Interviewer: The binder covers a patch of strands and adjoining loops on the target, abnormal spindle-like microcephaly-associated protein ASH domain-containing protein.

The target sequence is: MSTTVTQNPVINQQGSAAIDSGQFATWNTANGSQSTLTITNSSRANTLSFTIAGVPGGVNCYDNGVAKPANGLFNVPPNSPSYSVVCNGDFLGAQVTISNITNVQNDATAEIQAQTTQG

The starting 69-residue minibinder is: LIYVSMNEFIRAFIKRYNKLSTEEKKEIAAREFSEKMASNLGSYGNPNEARMSEEEMEEFLDRVFRRLQ

Backbone model:
Amino acid sequence: MSTTVTQNPVINQQGSAAIDSGQFATWNTANGSQSTLTITNSSRANTLSFTIAGVPGGVNCYDNGVAKPANGLFNVPPNSPSYSVVCNGDFLGAQVTISNITNVQNDATAEIQAQTTQG
Amino acid sequence: LIYVSMNEFIRAFIKRYNKLSTEEKKEIAAREFSEKMASNLGSYGNPNEARMSEEEMEEFLDRVFRRLQ
């Protein structure tokens, strides 16, 4: 069942959500754990752009094994069934924010799946 | 005393962000944006209740984008 009500979802340690341009998701990480976000961009034409941000001091994330600067920008090409980002959170009870900053005129929905494992 | 939701802030950011001429400038702006999101959302127990004054939003956008234009 899909909904037309705009709402900013919460993604738990084993969870999923979808966000359109101009929306954000809050991702609940476990302190000291590693999480993999799997991002699907099924747009046939539009690049999906999103950010990941954590409090305090940022989230350490890796794009294809390459460390991104804290709170970095991620670009996902069109027709990407599985784009993986590995993130470490060192925040007890902290929330991490994933924001879809794709141009609203060329919207691409970010389909996000999170999986958290202990080290 | 006008307040905007974080979704309104994101959309306002996107408008200016898409006018930046280089990917390097976009990366800088995105980092500033992410830090601002984290700071504002961290002040609230329910992220959907987070607010920013319109004045605070405009100050942020002007500060970030003035240097990148």

How do they meet?

Designer: The binder's first two helices lie across the target's hydrophobic Phe24, Leu73 and Ile101, with hydrogen bonds to nearby asparagines. All structures and binding outcomes here are computed estimates, not measurements.

Interviewer: Does a variant with I14Y, R31Y and M37I bind more tightly than this parent sequence?

Designer: No, predicted binding is far weaker. The mutations replace binder Ile14, which rests on target Ile101, and Met37, which rests on target Phe24. No reliable pose emerges, so the cause is uncertain.

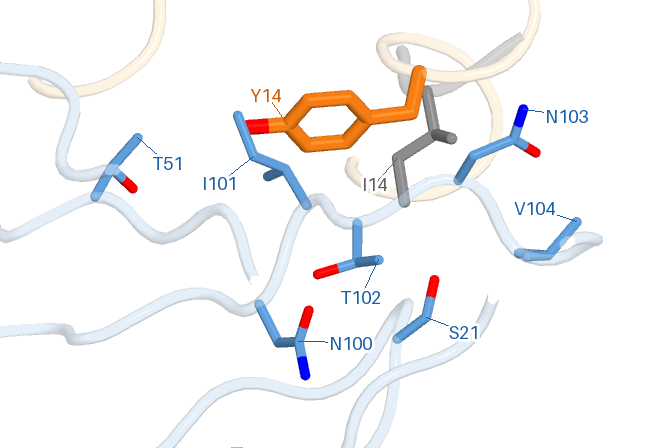
I14Y overlaid on the parent pose, with the old side chain gray, the new orange, and target residues including Ile101 blue. Dashes in these pictures mark polar contacts in a single prediction; only those that persist from model to model count as bonds in the text.

Interviewer: Would R31V, S34T and A38G outcompete the parent sequence?

Designer: No, that variant is expected to lose badly. In the binder's second helix, Thr34 loses serine's hydrogen bond to the target's Asn71 backbone, while Gly38 gives up most of alanine's packing on target Ala53, Gly54 and Val55. Either loss could matter.

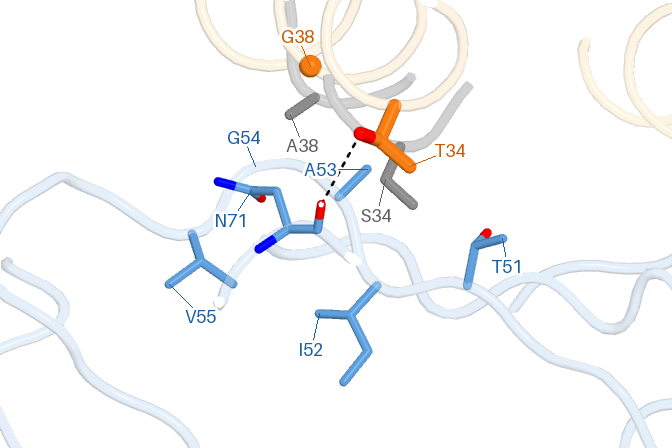
S34T and A38G beside target Ala53, Gly54 and Asn71.

Interviewer: Is complex formation favoured by Y17A, N18L and A30Y?

Designer: It is strongly disfavoured in the model. Binder Tyr30 reaches target Ile101, but binder Ala17 and Phe13 lose it, suggesting that the new ring cannot replace the first helix's packing.

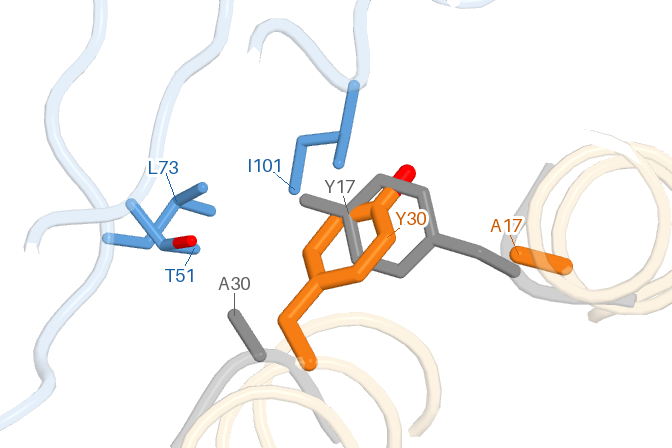
A30Y and Y17A near target Leu73 and Ile101.

Interviewer: Would S34D with N48E make a stronger or weaker candidate?

Designer: Far weaker, by prediction, with no dependable pose. Both original side chains hydrogen-bond to the target backbone, and carboxylates, which cannot donate hydrogen bonds, may substitute poorly.

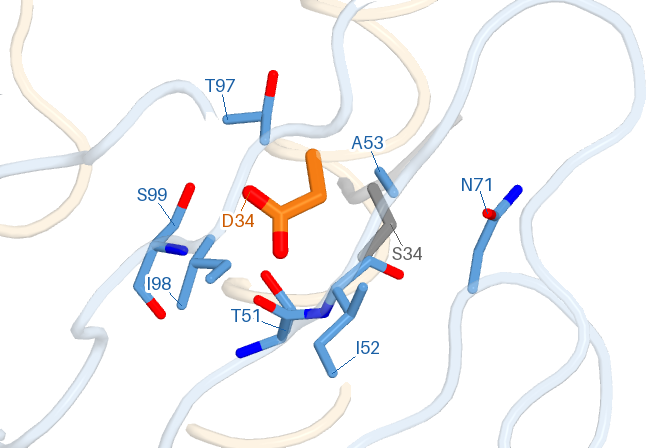
S34D overlaid on the parent pose near target Ala53 and Asn71.

Interviewer: Do F13W, S34E and N48H tighten the hold?

Designer: Seemingly not; the modelled grip loosens. Binder Trp13 loses target Ile101. Glu34 and His48 still touch the target, but without the hydrogen bonds to its Asn71 and Asn8.

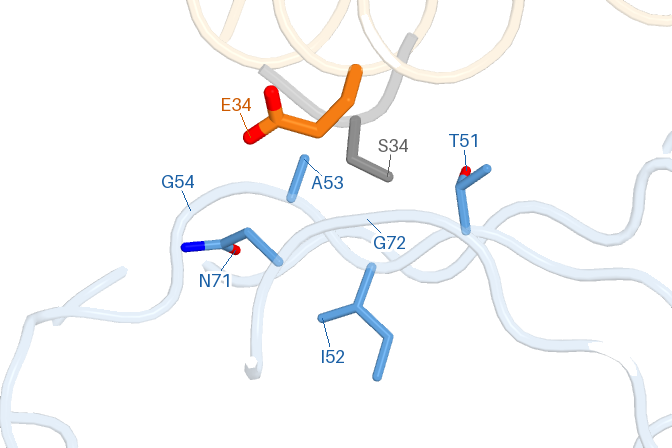
S34E beside target Ala53 and Asn71.

Interviewer: Does E27V with F33Q bind more tightly?

Designer: No, computed binding is much weaker and the pose uncertain. Binder Glu27 only grazes target Leu73, whereas binder Phe33 covers target Thr51, Ser99 and Ile101. Polar glutamine probably replaces that ring poorly, though its effect isn't isolated.

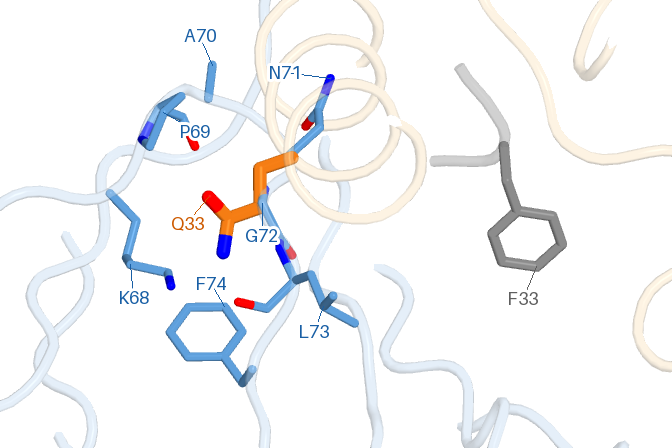
F33Q overlaid on the parent pose, with target Asn71 and Leu73.

Interviewer: Would I10F with K26I outcompete the parent sequence?

Designer: No, it is predicted to lose. Binder Phe10 reaches target Ser99 and Ile101 but leaves Phe24, and binder Leu41 leaves target Thr97. The larger ring may redistribute packing without improving it.

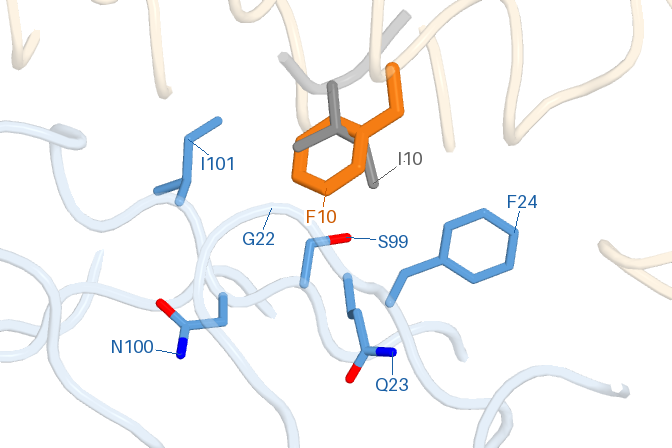
I10F among target Gly22, Phe24 and Ile101.

Interviewer: Do F13L and M37W favour complex formation?

Designer: They heavily disfavour it in the prediction. Binder Trp37 gains a hydrogen bond to target Thr97, but binder Leu41 loses that residue, and the smaller Leu13 scarcely reaches target Ile101. Lost packing may outweigh the gains.

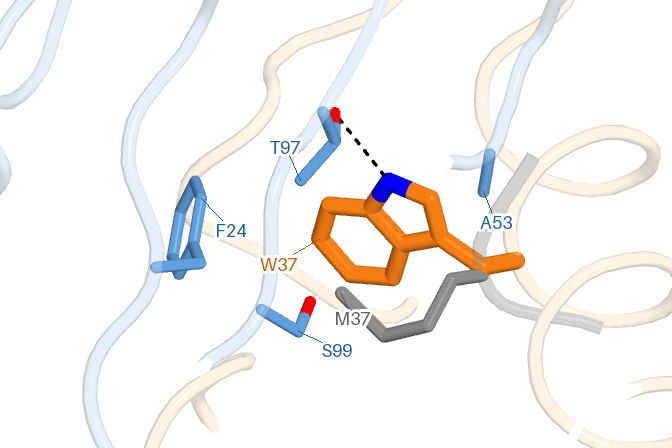
M37W beside target Phe24 and Thr97.

Interviewer: Is R31F with S34Q a stronger or weaker candidate?

Designer: Much weaker, the model suggests. Binder Phe31 finds no steady partner, and Gln34 touches target Asn71 without serine's hydrogen bond. Packing on target Leu73 and Thr97 also thins, perhaps because glutamine needs more room.

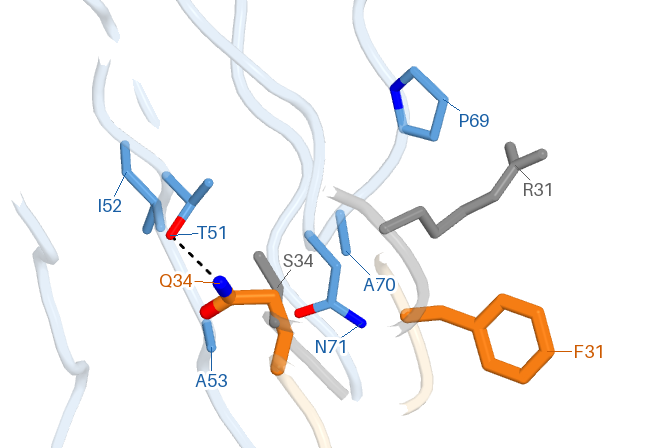
S34Q and R31F near target Ala53, Ala70 and Asn71.

Interviewer: Does a variant with Y17I, A30L and M37L hold on more tightly?

Designer: No, its predicted grip loosens greatly. Binder Leu30 gains target Ile101 while binder positions 13 and 17 lose it, echoing the A30Y variant. Branched Leu37 also misses target Phe24, which the longer methionine reaches.

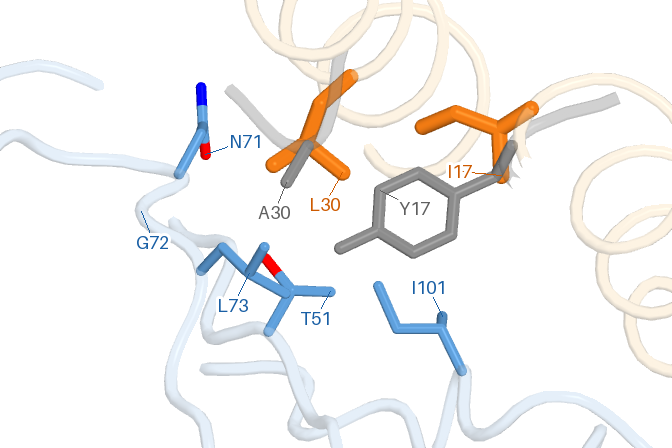
A30L and Y17I near target Leu73 and Ile101.

Interviewer: Do Y17F, K26A and S34A give tighter binding?

Designer: No, predicted binding is essentially unchanged, so the parent sequence stays. Binder Phe17 keeps target Ile101 and adds Leu73, while binder Ala34 retains serine's packing without its hydrogen bond. Gains and losses may cancel.

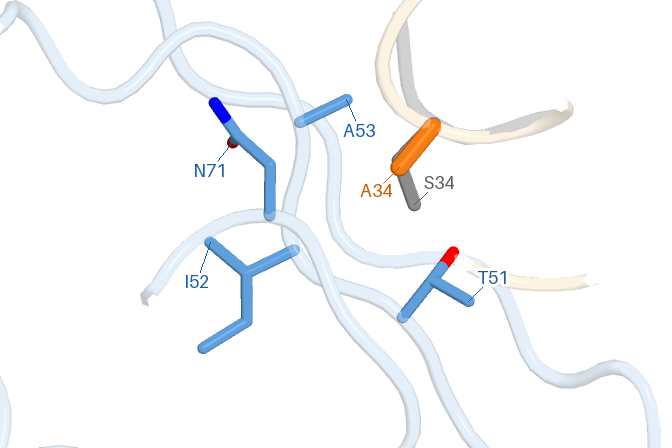
S34A beside target Ala53 and Asn71.

Interviewer: Would I14K, L41F and N48G outcompete the parent sequence?

Designer: No, that variant is expected to lose heavily. The pose shifts, and although binder Lys14 hydrogen-bonds to target Ser21, Phe41 loses leucine's packing on target Phe24 and Thr97. Binder Gly48 also drops the bond to target Asn8.

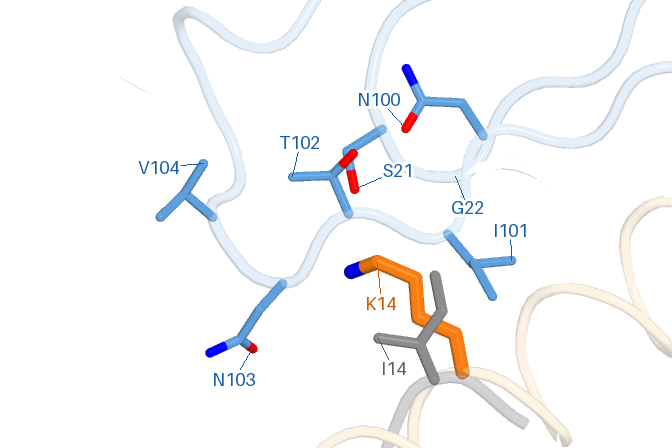
I14K near target Ser21 and Ile101.

Interviewer: Is the complex favoured or disfavoured by N7M, A30W and A38W?

Designer: Strongly disfavoured, by prediction, with no trustworthy pose. Methionine cannot reproduce binder Asn7's hydrogen bonds to target Asn8 and Gly22, and tryptophans may crowd the places where alanines fit.

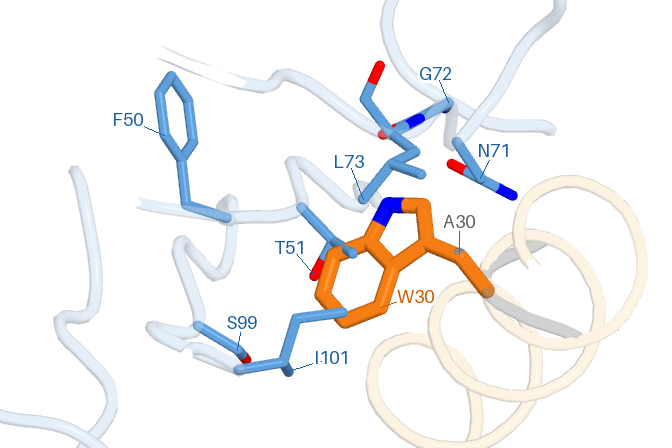
A30W overlaid on the parent pose near target Leu73 and Ile101.

Interviewer: Would F33H, S34Y and G42I make a stronger or weaker candidate?

Designer: Far weaker in the model, which cannot place it reliably. A more polar ring at binder position 33 and bulk at 34 could both disturb packing on the target's strands.

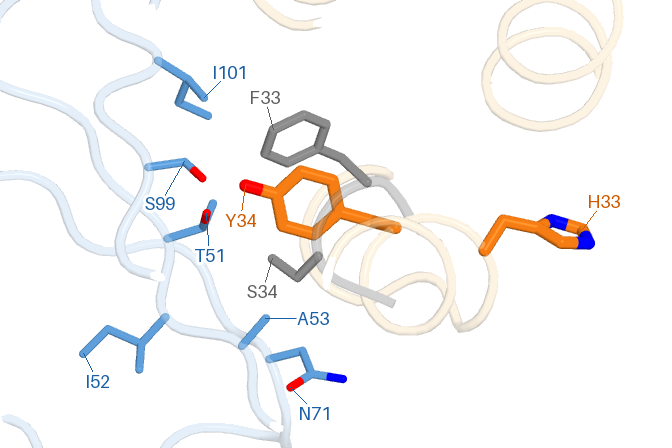
S34Y and F33H overlaid on the parent pose near target Thr51, Ala53 and Ser99.

Interviewer: Do Y17F, N18S and S34A tighten the hold?

Designer: Seemingly yes; the predicted grip tightens, and this becomes the parent sequence. Binder Phe17 spans target Leu73 and Ile101, Ser18 keeps contact with target Asn103, and Ala34 sits on target Ala53. Compared with the earlier Y17F and S34A variant, the advantage could come from adding Ser18 or keeping Lys26; the contacts don't settle which.

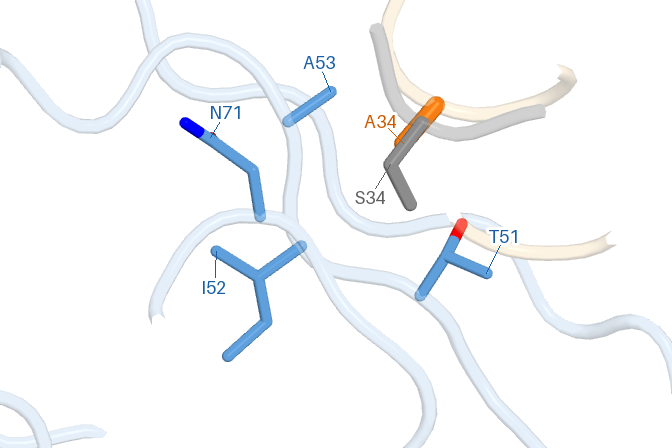
S34A with target Thr51, Ala53 and Asn71.

Interviewer: Does adding S5N, G45P and R63E give tighter binding?

Designer: No, computed binding is weaker. None of these positions steadily touches the target, yet binder Leu41, Pro47 and Asn48 lose packing on target Phe24, Thr26 and Gln7, respectively. Proline might restrict the binder's loop.

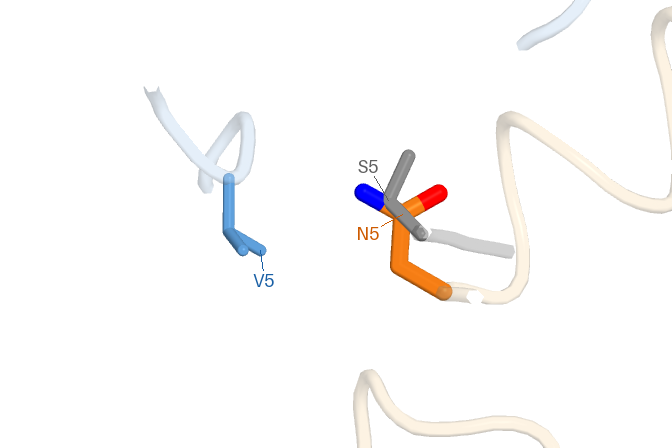
S5N near target Val5.

Interviewer: Would S21D with N40V outcompete the parent sequence?

Designer: Yes, it is predicted to, and both mutations are kept. Neither binder Asp21, in a loop, nor Val40, in the second helix, makes steady target contact. Binder Pro47 gains packing on target Val10, so the benefit may be indirect.

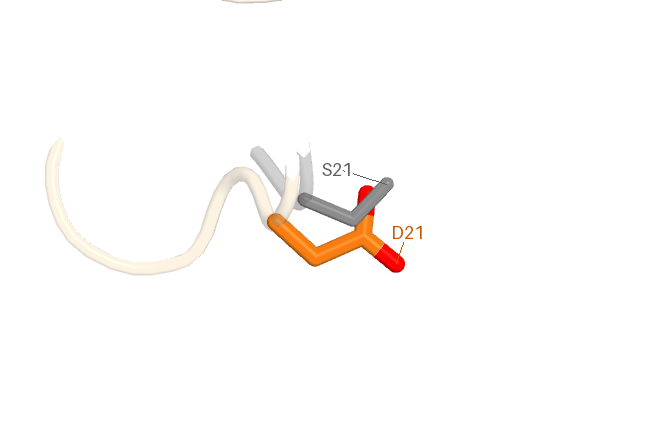
S21D, with no target residue close enough to draw.

Interviewer: Which design is best overall?

Designer: The one carrying Y17F, N18S, S21D, S34A and N40V. It is predicted to bind far better than the start, with a confidently modelled interface.

Its sequence is: LIYVSMNEFIRAFIKRFSKLDTEEKKEIAAREFAEKMASVLGSYGNPNEARMSEEEMEEFLDRVFRRLQ

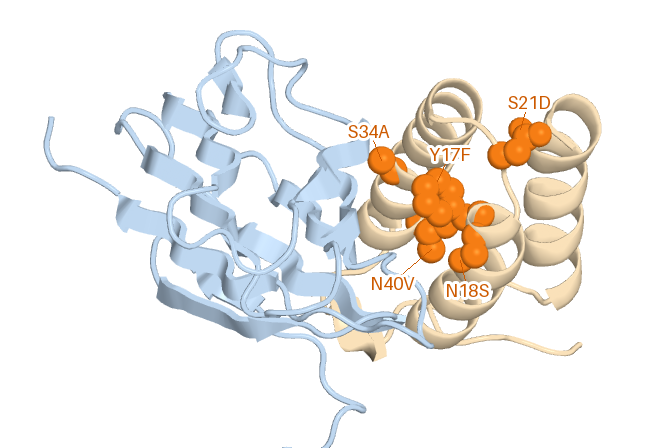
The final complex, with the target pale blue, the binder pale orange and changed side chains as orange spheres.

Interviewer: What does this target want from a binder?

Designer: The predictions favour hydrophobic cover over two patches. Binder Met6, Ile10, Met37 and Leu41 surround target Phe24. Binder Phe13, Ile14, Phe17 and Phe33 gather on target Ile101, with Phe17 and Ala30 covering target Leu73. Polar side chains secure the edges: binder Asn7 and Asn48 hydrogen-bond around target Asn8, and binder Glu23 to target Asn75.

On the binder, they also favour alanine at 30 and 38 and a small residue at 34. They discourage bulk at those sites, polar replacements at 33, losing the ring at 17, and replacing Met37 or the hydrogen-bonding asparagines. Because every variant combines mutations, each single-position preference remains an inference.